# A minibinder against a RelE/ParE family toxin

The target is a toxin from *Pseudomonas*, a member of the RelE/ParE family of type II toxin-antitoxin systems. The sequence used may be one domain of it.

Target sequence: MPPHKNENTDTASNSPRIVKFYPAKAVGKDMGATPEREQSRFVTNLTLLSNNMEPACTVSPLKALGPNVYELKENGRPAWRCVYYTGVKGVIYVLYVAEKTTNGVDRQLMSTVEKRLKALIAAIKAGDE

The binder is a 63-residue minibinder with two helices joined by a long, acidic loop.

Starting binder sequence: DEDDVEELLAKIFKQNKGIRLLIVAEDDDDDDDDDDEEDEEDYKRFIKWLEKLYKKIEEALKQ

Here is the predicted structure of the unmutated complex.
């Protein structure tokens, strides 16, 4: 599956980026389990990002996982997080959506994202993504 | 509220030329598994919600 169609969709000249879920079913499930308010806000902010606009929520890099990994923060009660990866031109990969489980470093978040990111990078190298 | 999201997105698309939203779920077609009906329902619910949202945005953009 080519990640882009070579239709100049990944050029820097105002082309929107594609938002993909990876693994598609797992992240889609995560988003579906998200309360509708936070789900709507994540979709809105991913849409803003896909159009090269600033998100309307707090975004933080997850530097421990390497470059190009960020999290969207919805700070309701409970708080929710959506992690995405921008290391592939033209694509925003959503890797994780879940309720925040701790006030500090969320080990489950970090472990899950690390696993999914490694799988994504391997799939890209294999030509499967 | 959910209606505010639809209006915001429609305004964004109307004000920005050449821009489209494409959330593409990878087509991992292993729906022969009934091992987790709750997970499958969450996924399907999100996809339906997303399709409804996109339909509303398309209607808003036609003006």
């Amino acid at each position: 599956m080519p990640p882009h169609k070579n239709e100049n969709t990944d050029t820097a000249s105002n082309s929107p980026r594609i938002v993909k879920f990876y693994p598609a079913k797992a992240v889609g499930k995560d988003m579906g389990a998200t309360p509708e308010r936070e789900q709507s806000r994540f979709v809105t902010n991913l849409t803003l990002l896909s159009n090269n606009m600033e998100p309307a929520c707090t975004v933080s890099p997850l530097k421990a996982l390497g470059p190009n990994v960020y999290e969207l923060k919805e700070n309701g009660r409970p708080a929710w997080r959506c992690v995405y990866y921008t290391g592939v031109k033209g694509v925003i990969y959503v890797l994780y959506v879940a309720e925040k489980t701790t006030n500090g470093v969320d080990r489950q978040l970090m472990s899950t994202v690390e696993k999914r990111l490694k799988a994504l990078i391997a799939a890209i190298k294999a030509g499967d993504e | 509220d959910e209606d505010d999201v639809e209006e915001l997105l429609a305004k964004i698309f109307k004000q920005n030329k050449g821009i489209r939203l494409l959330i593409v779920a990878e087509d991992d077609d292993d729906d022969d598994d009934d091992d987790d009906e709750e997970d499958e329902e969450d996924y399907k619910r999100f996809i339906k919600w997303l399709e409804k949202l996109y339909k509303k945005i398309e209607e808003a953009l036609k003006q």

None of these binders has been made or tested in a laboratory; every structure and every effect on binding described here is a prediction.

## The site on the target

The site combines two target helices with the strand I18 to F21. One helix offers small residues (A24, G28, G32, A33) beside the basic K25 and K29, with M31 and E36 nearby. The other presents S40, V43, T44, T47 and N51. Loop residues P16, R17 and M53 lie at the margins. The starting binder has no clear predicted pose here, so its own contacts cannot be described.

## Helix 1 and the long loop

Trial 1 combines L9->M in the binder's helix 1 with A25->F and D30->Y in its loop. Predicted affinity stays about the same, and the starting binder remains the working design. Neither version has a clear pose, so contacts cannot explain the result.

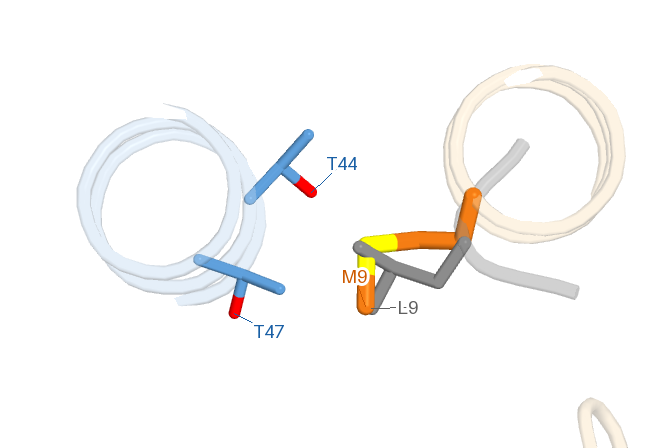
Close-up of L9->M with target residues T44 and T47; the old side chain is gray, the new one orange and the target's residues blue. In every panel, a dashed line is a polar contact in that particular model; the discussion ignores those that don't recur across predictions.

Trial 2 makes two loop mutations, I19->M + A25->V. Together they are predicted to boost binding, and both are carried into the working design. A pose now emerges: binder M19 packs on target T47, L48, N51 and M53, while V25 packs on target F21. Nonpolar side chains probably suit M53 and F21, though the trial cannot divide the credit.

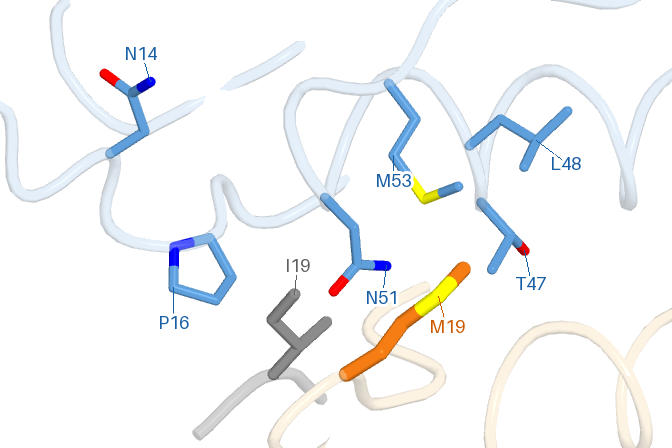
Close-up of I19->M with target residues N14, P16, T47, L48, N51 and M53.

## Helix 2 against the target's helices

Trial 3 joins three loop mutations, R20->A, E26->D and D30->N, to F46->Y in helix 2. Predicted affinity decreases greatly, so the working design is unchanged. Before, the backbone of R20 hydrogen-bonds to target N51, E26 makes slight contact with A24, D30 has no lasting contact, and F46 packs on F21, M31, Q39 and V43. Afterwards no clear pose remains. Tyrosine's added hydroxyl may suit this largely nonpolar pocket less well, but the four mutations cannot be separated.

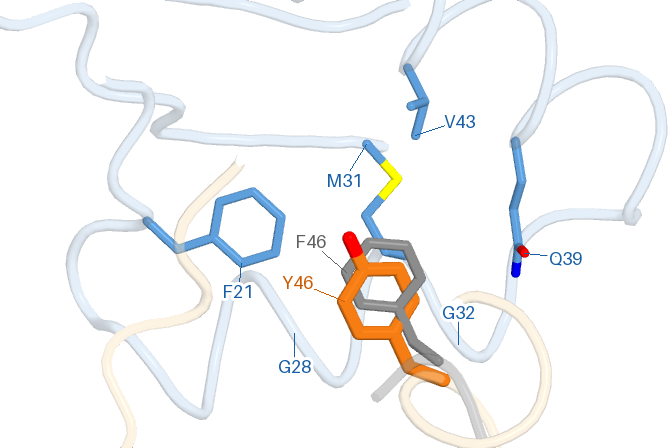
Close-up of F46->Y with target residues F21, G28, M31, G32, Q39 and V43.

Trial 4 tests L8->F in helix 1 with E40->D + F46->Y in helix 2. The set is predicted to diminish binding, and the working design stays. F8 packs on target T44, which L8 only grazed. Y46 keeps F21, M31 and Q39 but loses V43, and binder I23 loses its packing on F21. E40 had a salt bridge with K25; D40 merely brushes K29, perhaps because aspartate is shorter.

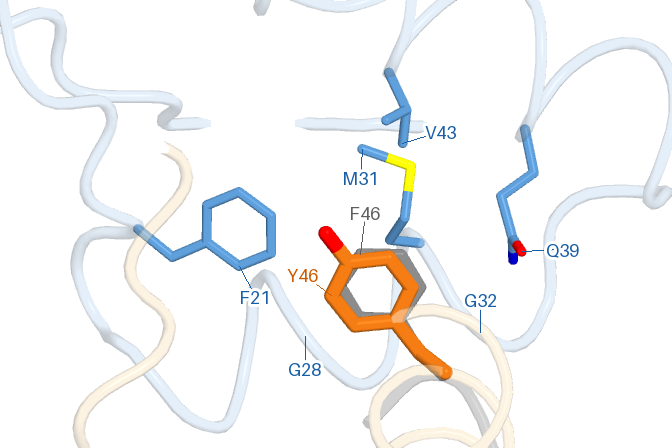
Close-up of F46->Y with target residues F21, G28, M31, G32, Q39 and V43.

Trial 5 changes F13->Y in helix 1, R20->A and D30->E in the loop, and D42->E in helix 2. Predicted affinity decreases, and none of the four is kept. In the working design F13 packs on target T47, the R20 backbone bonds to N51, D30 has no lasting contact, and D42 packs on K29, G32 and A33. The variant has no clear pose. Glutamate keeps the charge at 42, but its extra length may fit less easily beside such small residues.

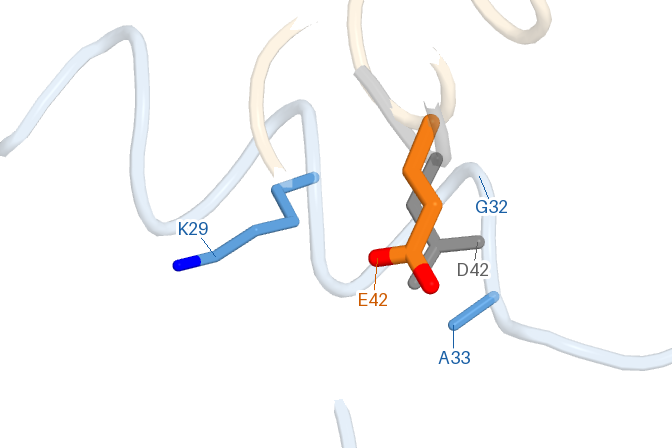
Close-up of D42->E with target residues K29, G32 and A33.

Trial 6 brings together F13->Q in helix 1, M19->L and D31->E in the loop, and E40->P in helix 2. A large loss of binding is predicted; the working design stands. The contacts at stake are F13 on target T47, M19 on T47, L48, N51 and M53, D31 on K25, and the E40 salt bridge with K25. No clear pose survives to show their fate. Proline is a likely contributor, since it tends to disrupt helices and also removes the acid.

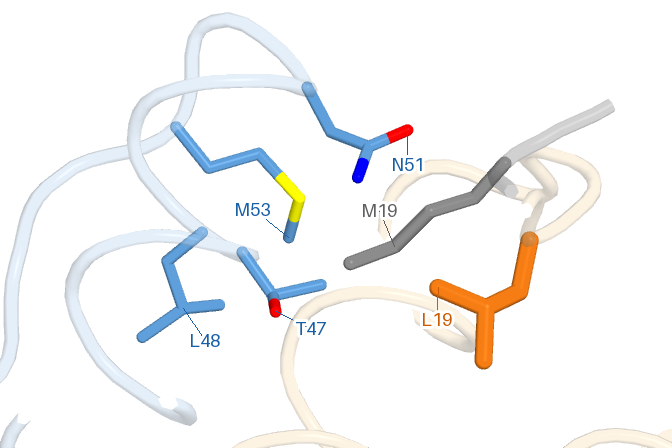
Close-up of M19->L with target residues T47, L48, N51 and M53.

## The loop beside the target strand

Trial 7 combines L22->E and E26->Q in the loop with R45->F in helix 2. Binding is predicted to diminish sharply, and the working design is retained. L22 had packed on target P16 and paired backbone to backbone with V19, E26 had lightly touched A24, and the R45 side chain had hydrogen-bonded to the backbone of G32. The new pose is unclear. One plausible cost is that phenylalanine's side chain cannot form R45's hydrogen bond.

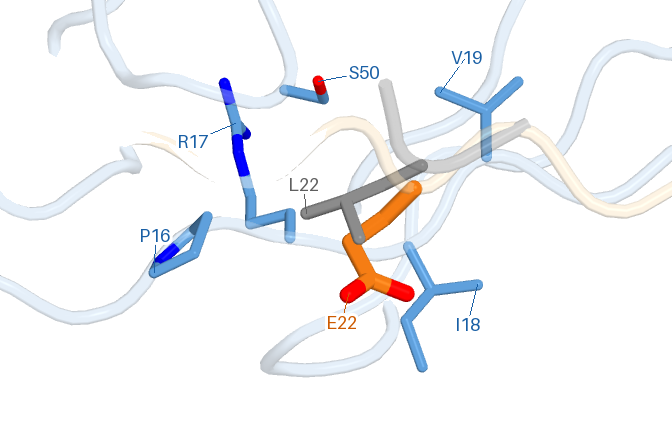
Close-up of L22->E with target residues P16, R17, I18, V19 and S50.

Trial 8 pairs V5->S + E6->I in helix 1 with V24->E in the loop. It is predicted to boost binding, and all three mutations enter the working design. V5 packed on target S40; S5 hydrogen-bonds to it. Position 6 has no lasting contact either way. V24 packed on I18, whereas E24 packs on K20 and forms a salt bridge with it, keeping the backbone pairing with V19. E26 gains packing on A24, while L9 loses T47 and V25 loses F21. The opposite charges of E24 and K20 may help, but no mutation is isolated.

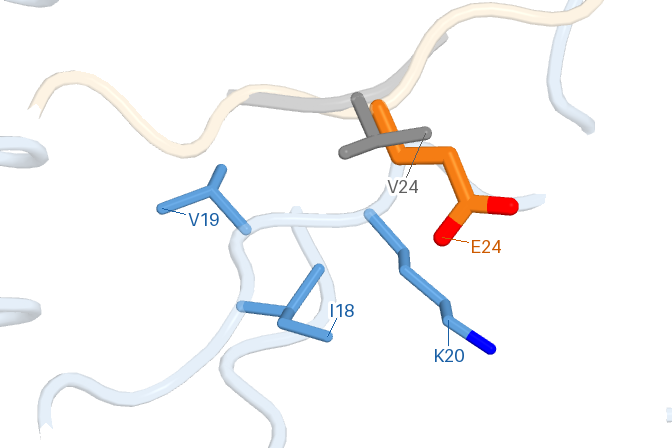
Close-up of V24->E with target residues I18, V19 and K20.

Trial 9 makes N16->T + L22->V, both in the loop. Predicted affinity decreases, leaving the working design in place. Residue 16 trades a faint contact with target M53 for one with N51. V22 packs on I18 and K20 but gives up P16 and the backbone pairing with V19. Elsewhere L9 gains T47 and E26 loses A24. The smaller valine may fill this spot less well than leucine.

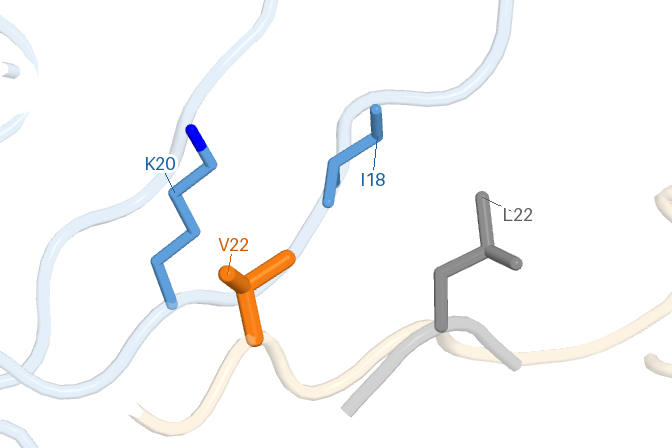
Close-up of L22->V with target residues I18 and K20, the old binder laid onto the new pose.

Trial 10 sets L9->Y in helix 1 beside E24->V in the loop. The pair is predicted to diminish binding strongly and is not kept. L9 packed on target T44; Y9 packs on V43, T44 and T47 and hydrogen-bonds to T47 and the backbone of V43. V24 retains the backbone pairing with V19 but loses the packing and salt bridge with K20. V25 gains F21, and E26 loses A24. Losing the charge partner for K20 may matter, though the richer contacts at 9 make the size of the drop hard to explain.

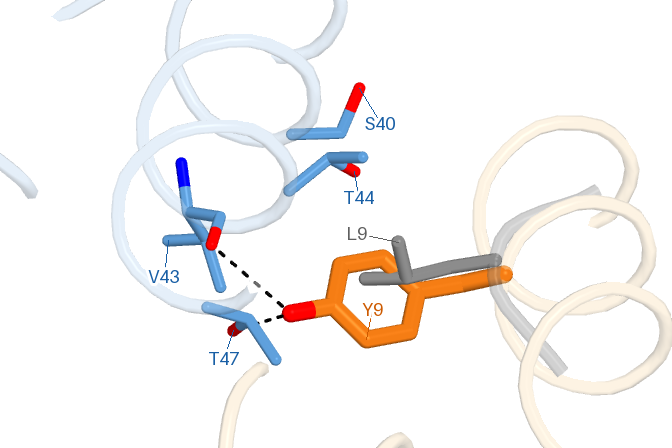
Close-up of L9->Y with target residues S40, V43, T44 and T47.

## The helix ends and the loop's acidic stretch

Trial 11 tries E2->P in helix 1 with Y43->H in helix 2. Predicted affinity is essentially level, and the working design stays as it was. E2 packed on target E36, which P2 only skims. Y43 packed on K25, G28 and K29; H43 keeps the first two. Histidine is also aromatic, which may be why the change at 43 costs little here.

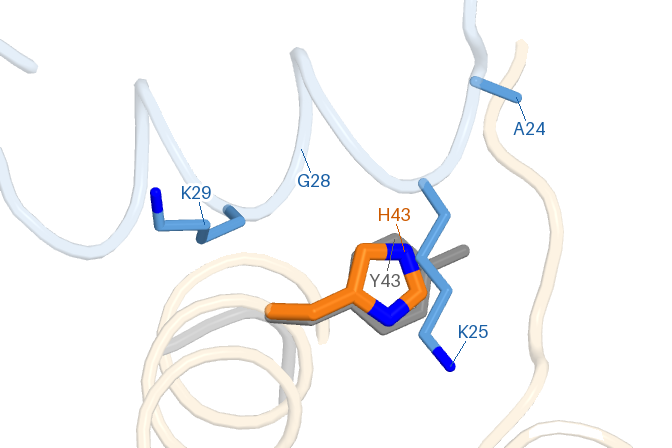
Close-up of Y43->H with target residues A24, K25, G28 and K29.

Trial 12 combines D1->E at the start of the chain, I23->L in the loop and F46->M in helix 2. Predicted affinity falls by a large margin; the working design holds. D1 had only a light contact with target E36, but I23 packed on V19, F21 and V43, and F46 on F21, G28, M31, Q39 and V43. The variant has no clear pose. Methionine is nonpolar but lacks phenylalanine's aromatic ring, a possible part of the loss.

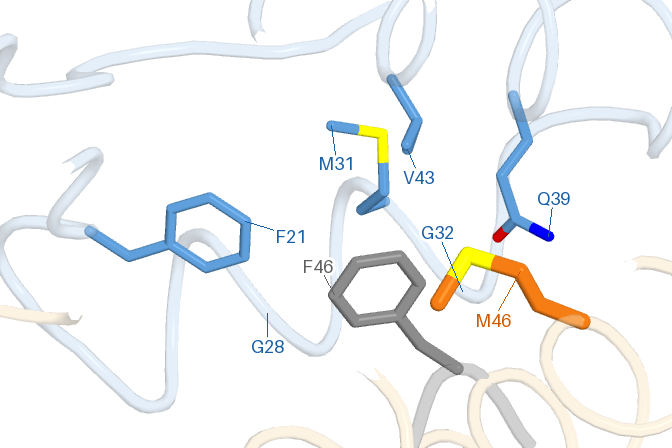
Close-up of F46->M with target residues F21, G28, M31, G32, Q39 and V43, the variant laid onto the earlier design's pose.

Trial 13 makes four loop mutations: R20->K, L21->F, D32->P and D35->L. Together they are predicted to boost binding greatly, and all four join the working design. K20 keeps the backbone hydrogen bond to target N51. F21 lightly touches V43 and T47, where L21 touched only T47, and position 32 has no lasting contact before or after. D35 had none either, but L35 packs on K25 and K29. Binder V25 regains target F21, and E24 shifts its packing from K20 to I18. Contacts are also lost, namely E26 with A24 and the D39 salt bridge with K29. Leucine may pack against the nonpolar parts of the lysine side chains, but the gain belongs to the set.

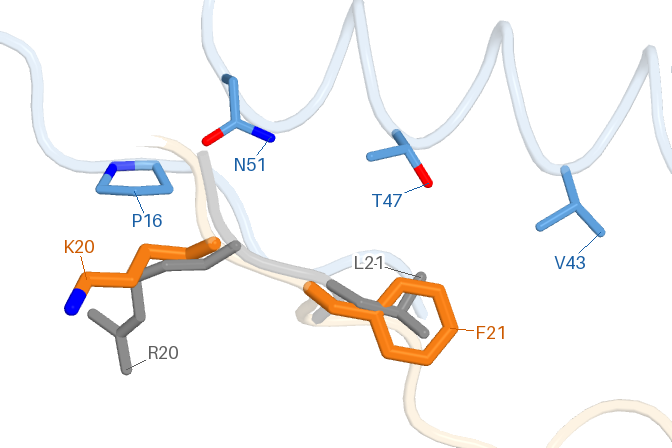
Close-up of R20->K and L21->F with target residues P16, V43, T47 and N51.

## Both helices around the settled loop

Trial 14 changes two helix 2 residues, Y43->H + W49->R. Predicted affinity decreases, and the working design is kept. H43 holds G28 and K29 but loses K25. W49 packed on target S40 and V43; R49 instead packs on E36, with a salt bridge, and hydrogen-bonds to S40. Binder S5 loses its hydrogen bond to E36, and E2 now sits near that like-charged residue, while F21 gains V43 and E24 gains K20. Arginine's new charge pairing may not repay the lost aromatic packing on V43.

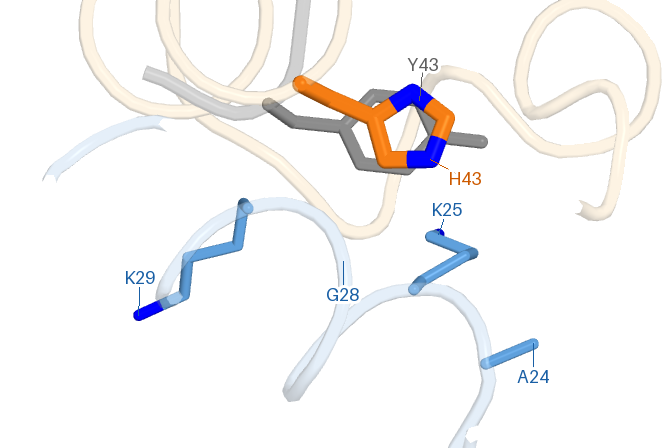
Close-up of Y43->H with target residues A24, K25, G28 and K29.

Trial 15 joins L9->E in helix 1, E24->M + E26->D in the loop, and Y43->W in helix 2. The combination is predicted to diminish binding, so the working design remains. Yet E9 still packs on target T44 and adds hydrogen bonds to S40 and T44. M24 keeps I18 and the V19 backbone pairing, D26 still grazes A24, W43 keeps K25, G28 and K29, and I23 gains V43. These contacts do not explain the decline.

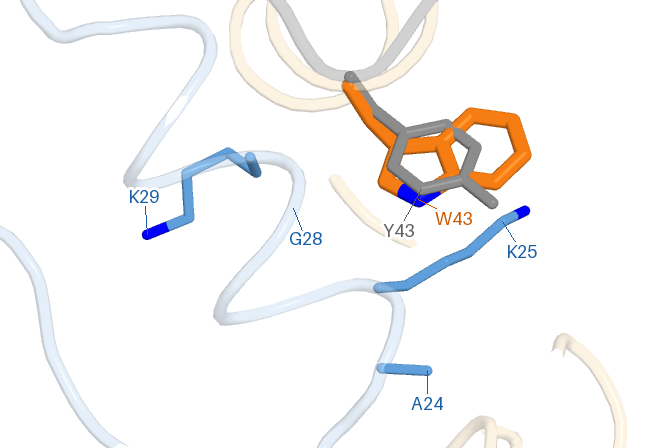
Close-up of Y43->W with target residues A24, K25, G28 and K29.

Trial 16 combines I12->R in helix 1, L22->F + I23->Y in the loop, and E40->M in helix 2. A large drop in affinity is predicted, and nothing is carried forward. R12 packs on target L48, where I12 only brushed T44. F22 reaches V19, F21, V43, L46 and T47 but loses P16 and the backbone pairing with V19. Y23 keeps F21 and loses V19. M40 just touches K25, without the salt bridge. In helix 1, F13 loses T47, E2 loses its packing on E36 and lies near its like charge, and S5 swaps E36 for S40 and T44. Uncharged methionine cannot replace E40's pairing with K25, one likely cost among several.

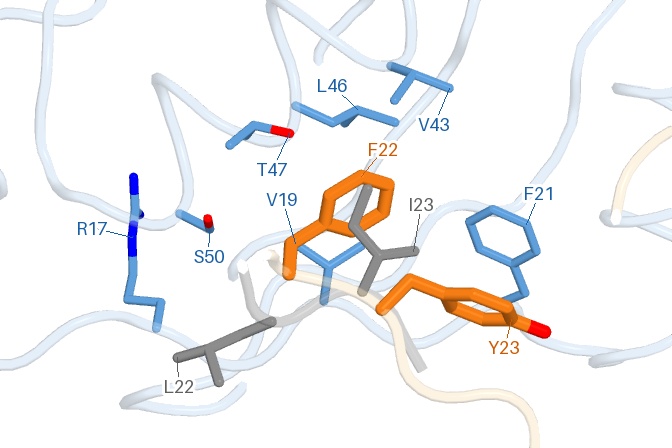
Close-up of L22->F and I23->Y with target residues R17, V19, F21, V43, L46, T47 and S50.

Trial 17 makes three loop mutations, F21->K, E24->A and E26->F. Predicted affinity decreases greatly, and the working design stays. The whole pose shifts. K21 grazes target V19 instead of V43 and T47, A24 loses both I18 and the backbone pairing with V19, and F26 no longer touches A24. L9 gains T47 and I12 gains N51 and M53, but E2 and S5 lose E36 and F13 loses T47. Alanine's small side chain may offer too little to hold position 24 against I18.

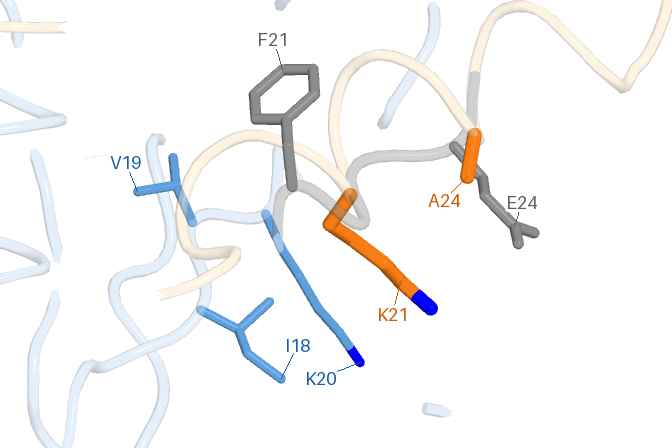
Close-up of E24->A and F21->K with target residues I18, V19 and K20, the old binder laid onto the new pose.

Trial 18 trims two nonpolar residues, L9->V in helix 1 and I23->V in the loop. The pair is predicted to diminish binding, and the working design does not change. L9 packed on target T44; V9 makes only faint contact with S40 and T44. V23 still packs on V19 and F21. M19 gains T47 and L48, while E2 comes near the like charge of E36. Valine's smaller size may leave position 9 underfilled.

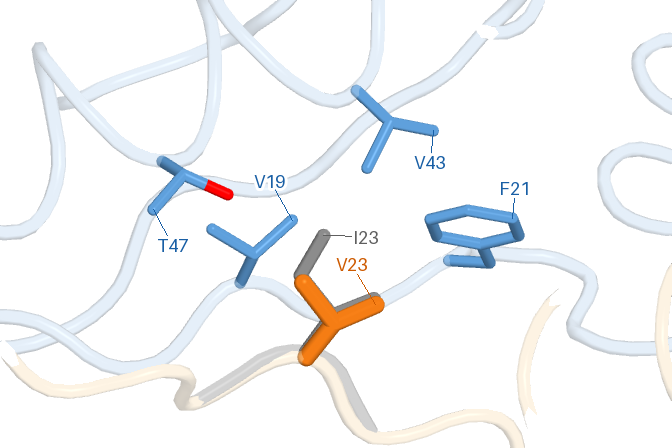
Close-up of I23->V with target residues V19, F21, V43 and T47.

Trial 19 mutates S5->K in helix 1, V25->Y in the loop, and R45->Q + L53->I in helix 2. Binding is predicted to diminish greatly, and the set is not adopted. S5 hydrogen-bonded to target E36; K5 lies near R41, another positive charge, and repulsion there may contribute. Y25 loses F21, Q45 only grazes G32 without R45's hydrogen bond, and residue 53 keeps its slight contact with V43. F21 gains V43, F46 gains G32 and W49 gains Q39, while D42 loses G32.

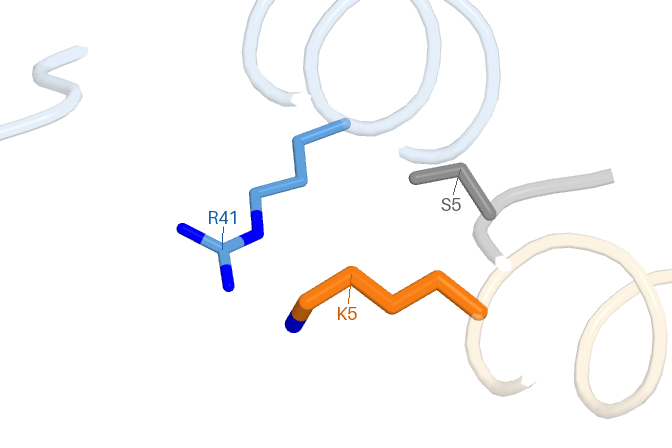
Close-up of S5->K with target residue R41, the old binder laid onto the new pose.

## The best design

The best design overall is the working design set in trial 13, with a large predicted gain over the starting binder and a clear predicted pose.

Final binder sequence: DEDDSIELLAKIFKQNKGMKFLIEVEDDDDDPDDLDEEDEEDYKRFIKWLEKLYKKIEEALKQ

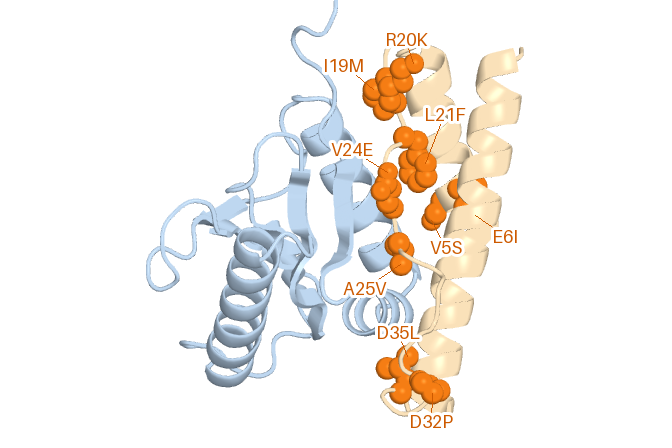
The whole final complex, target pale blue and binder pale orange, with the side chains that differ from the start as orange spheres.

## What this target wants from a binder

The predictions favor a nonpolar core. F46 is its center, packing on target F21, G28, M31, Q39 and V43; tyrosine and methionine there both came with predicted losses. Around it, M19, L22, I23 and V25 cover the strand and its neighbors, and L22 and K20 also add backbone hydrogen bonds, to V19 and N51. Every substitution tried at 22 or 23 came in a weaker predicted set, whether larger, smaller or polar. In helix 1, L9 and F13 meet T44 and T47, and extra hydrogen bonds at 9 did not bring a predicted gain.

Around that core, the predictions favor matched polar groups. E40 pairs with K25, D42 sits by K29, G32 and A33, and R45 hydrogen-bonds to the backbone of G32. Position 43 favors an aromatic residue, with tyrosine kept and histidine nearly level in one pairing. W49 suits V43 and S40, L35 can lie along K25 and K29, and a small polar S5 suits E36. Glutamate at 24 is favored too, though its salt bridge with K20 is absent from the final pose, so that charge pairing is not clearly the reason.

What to avoid, on these predictions, is proline within helix 2, a charge in place of L22, the loss of the acid at 40, and a positive charge at 5 near R41. Most of these lessons rest on mutations made together, so they are best treated as leads to test one at a time.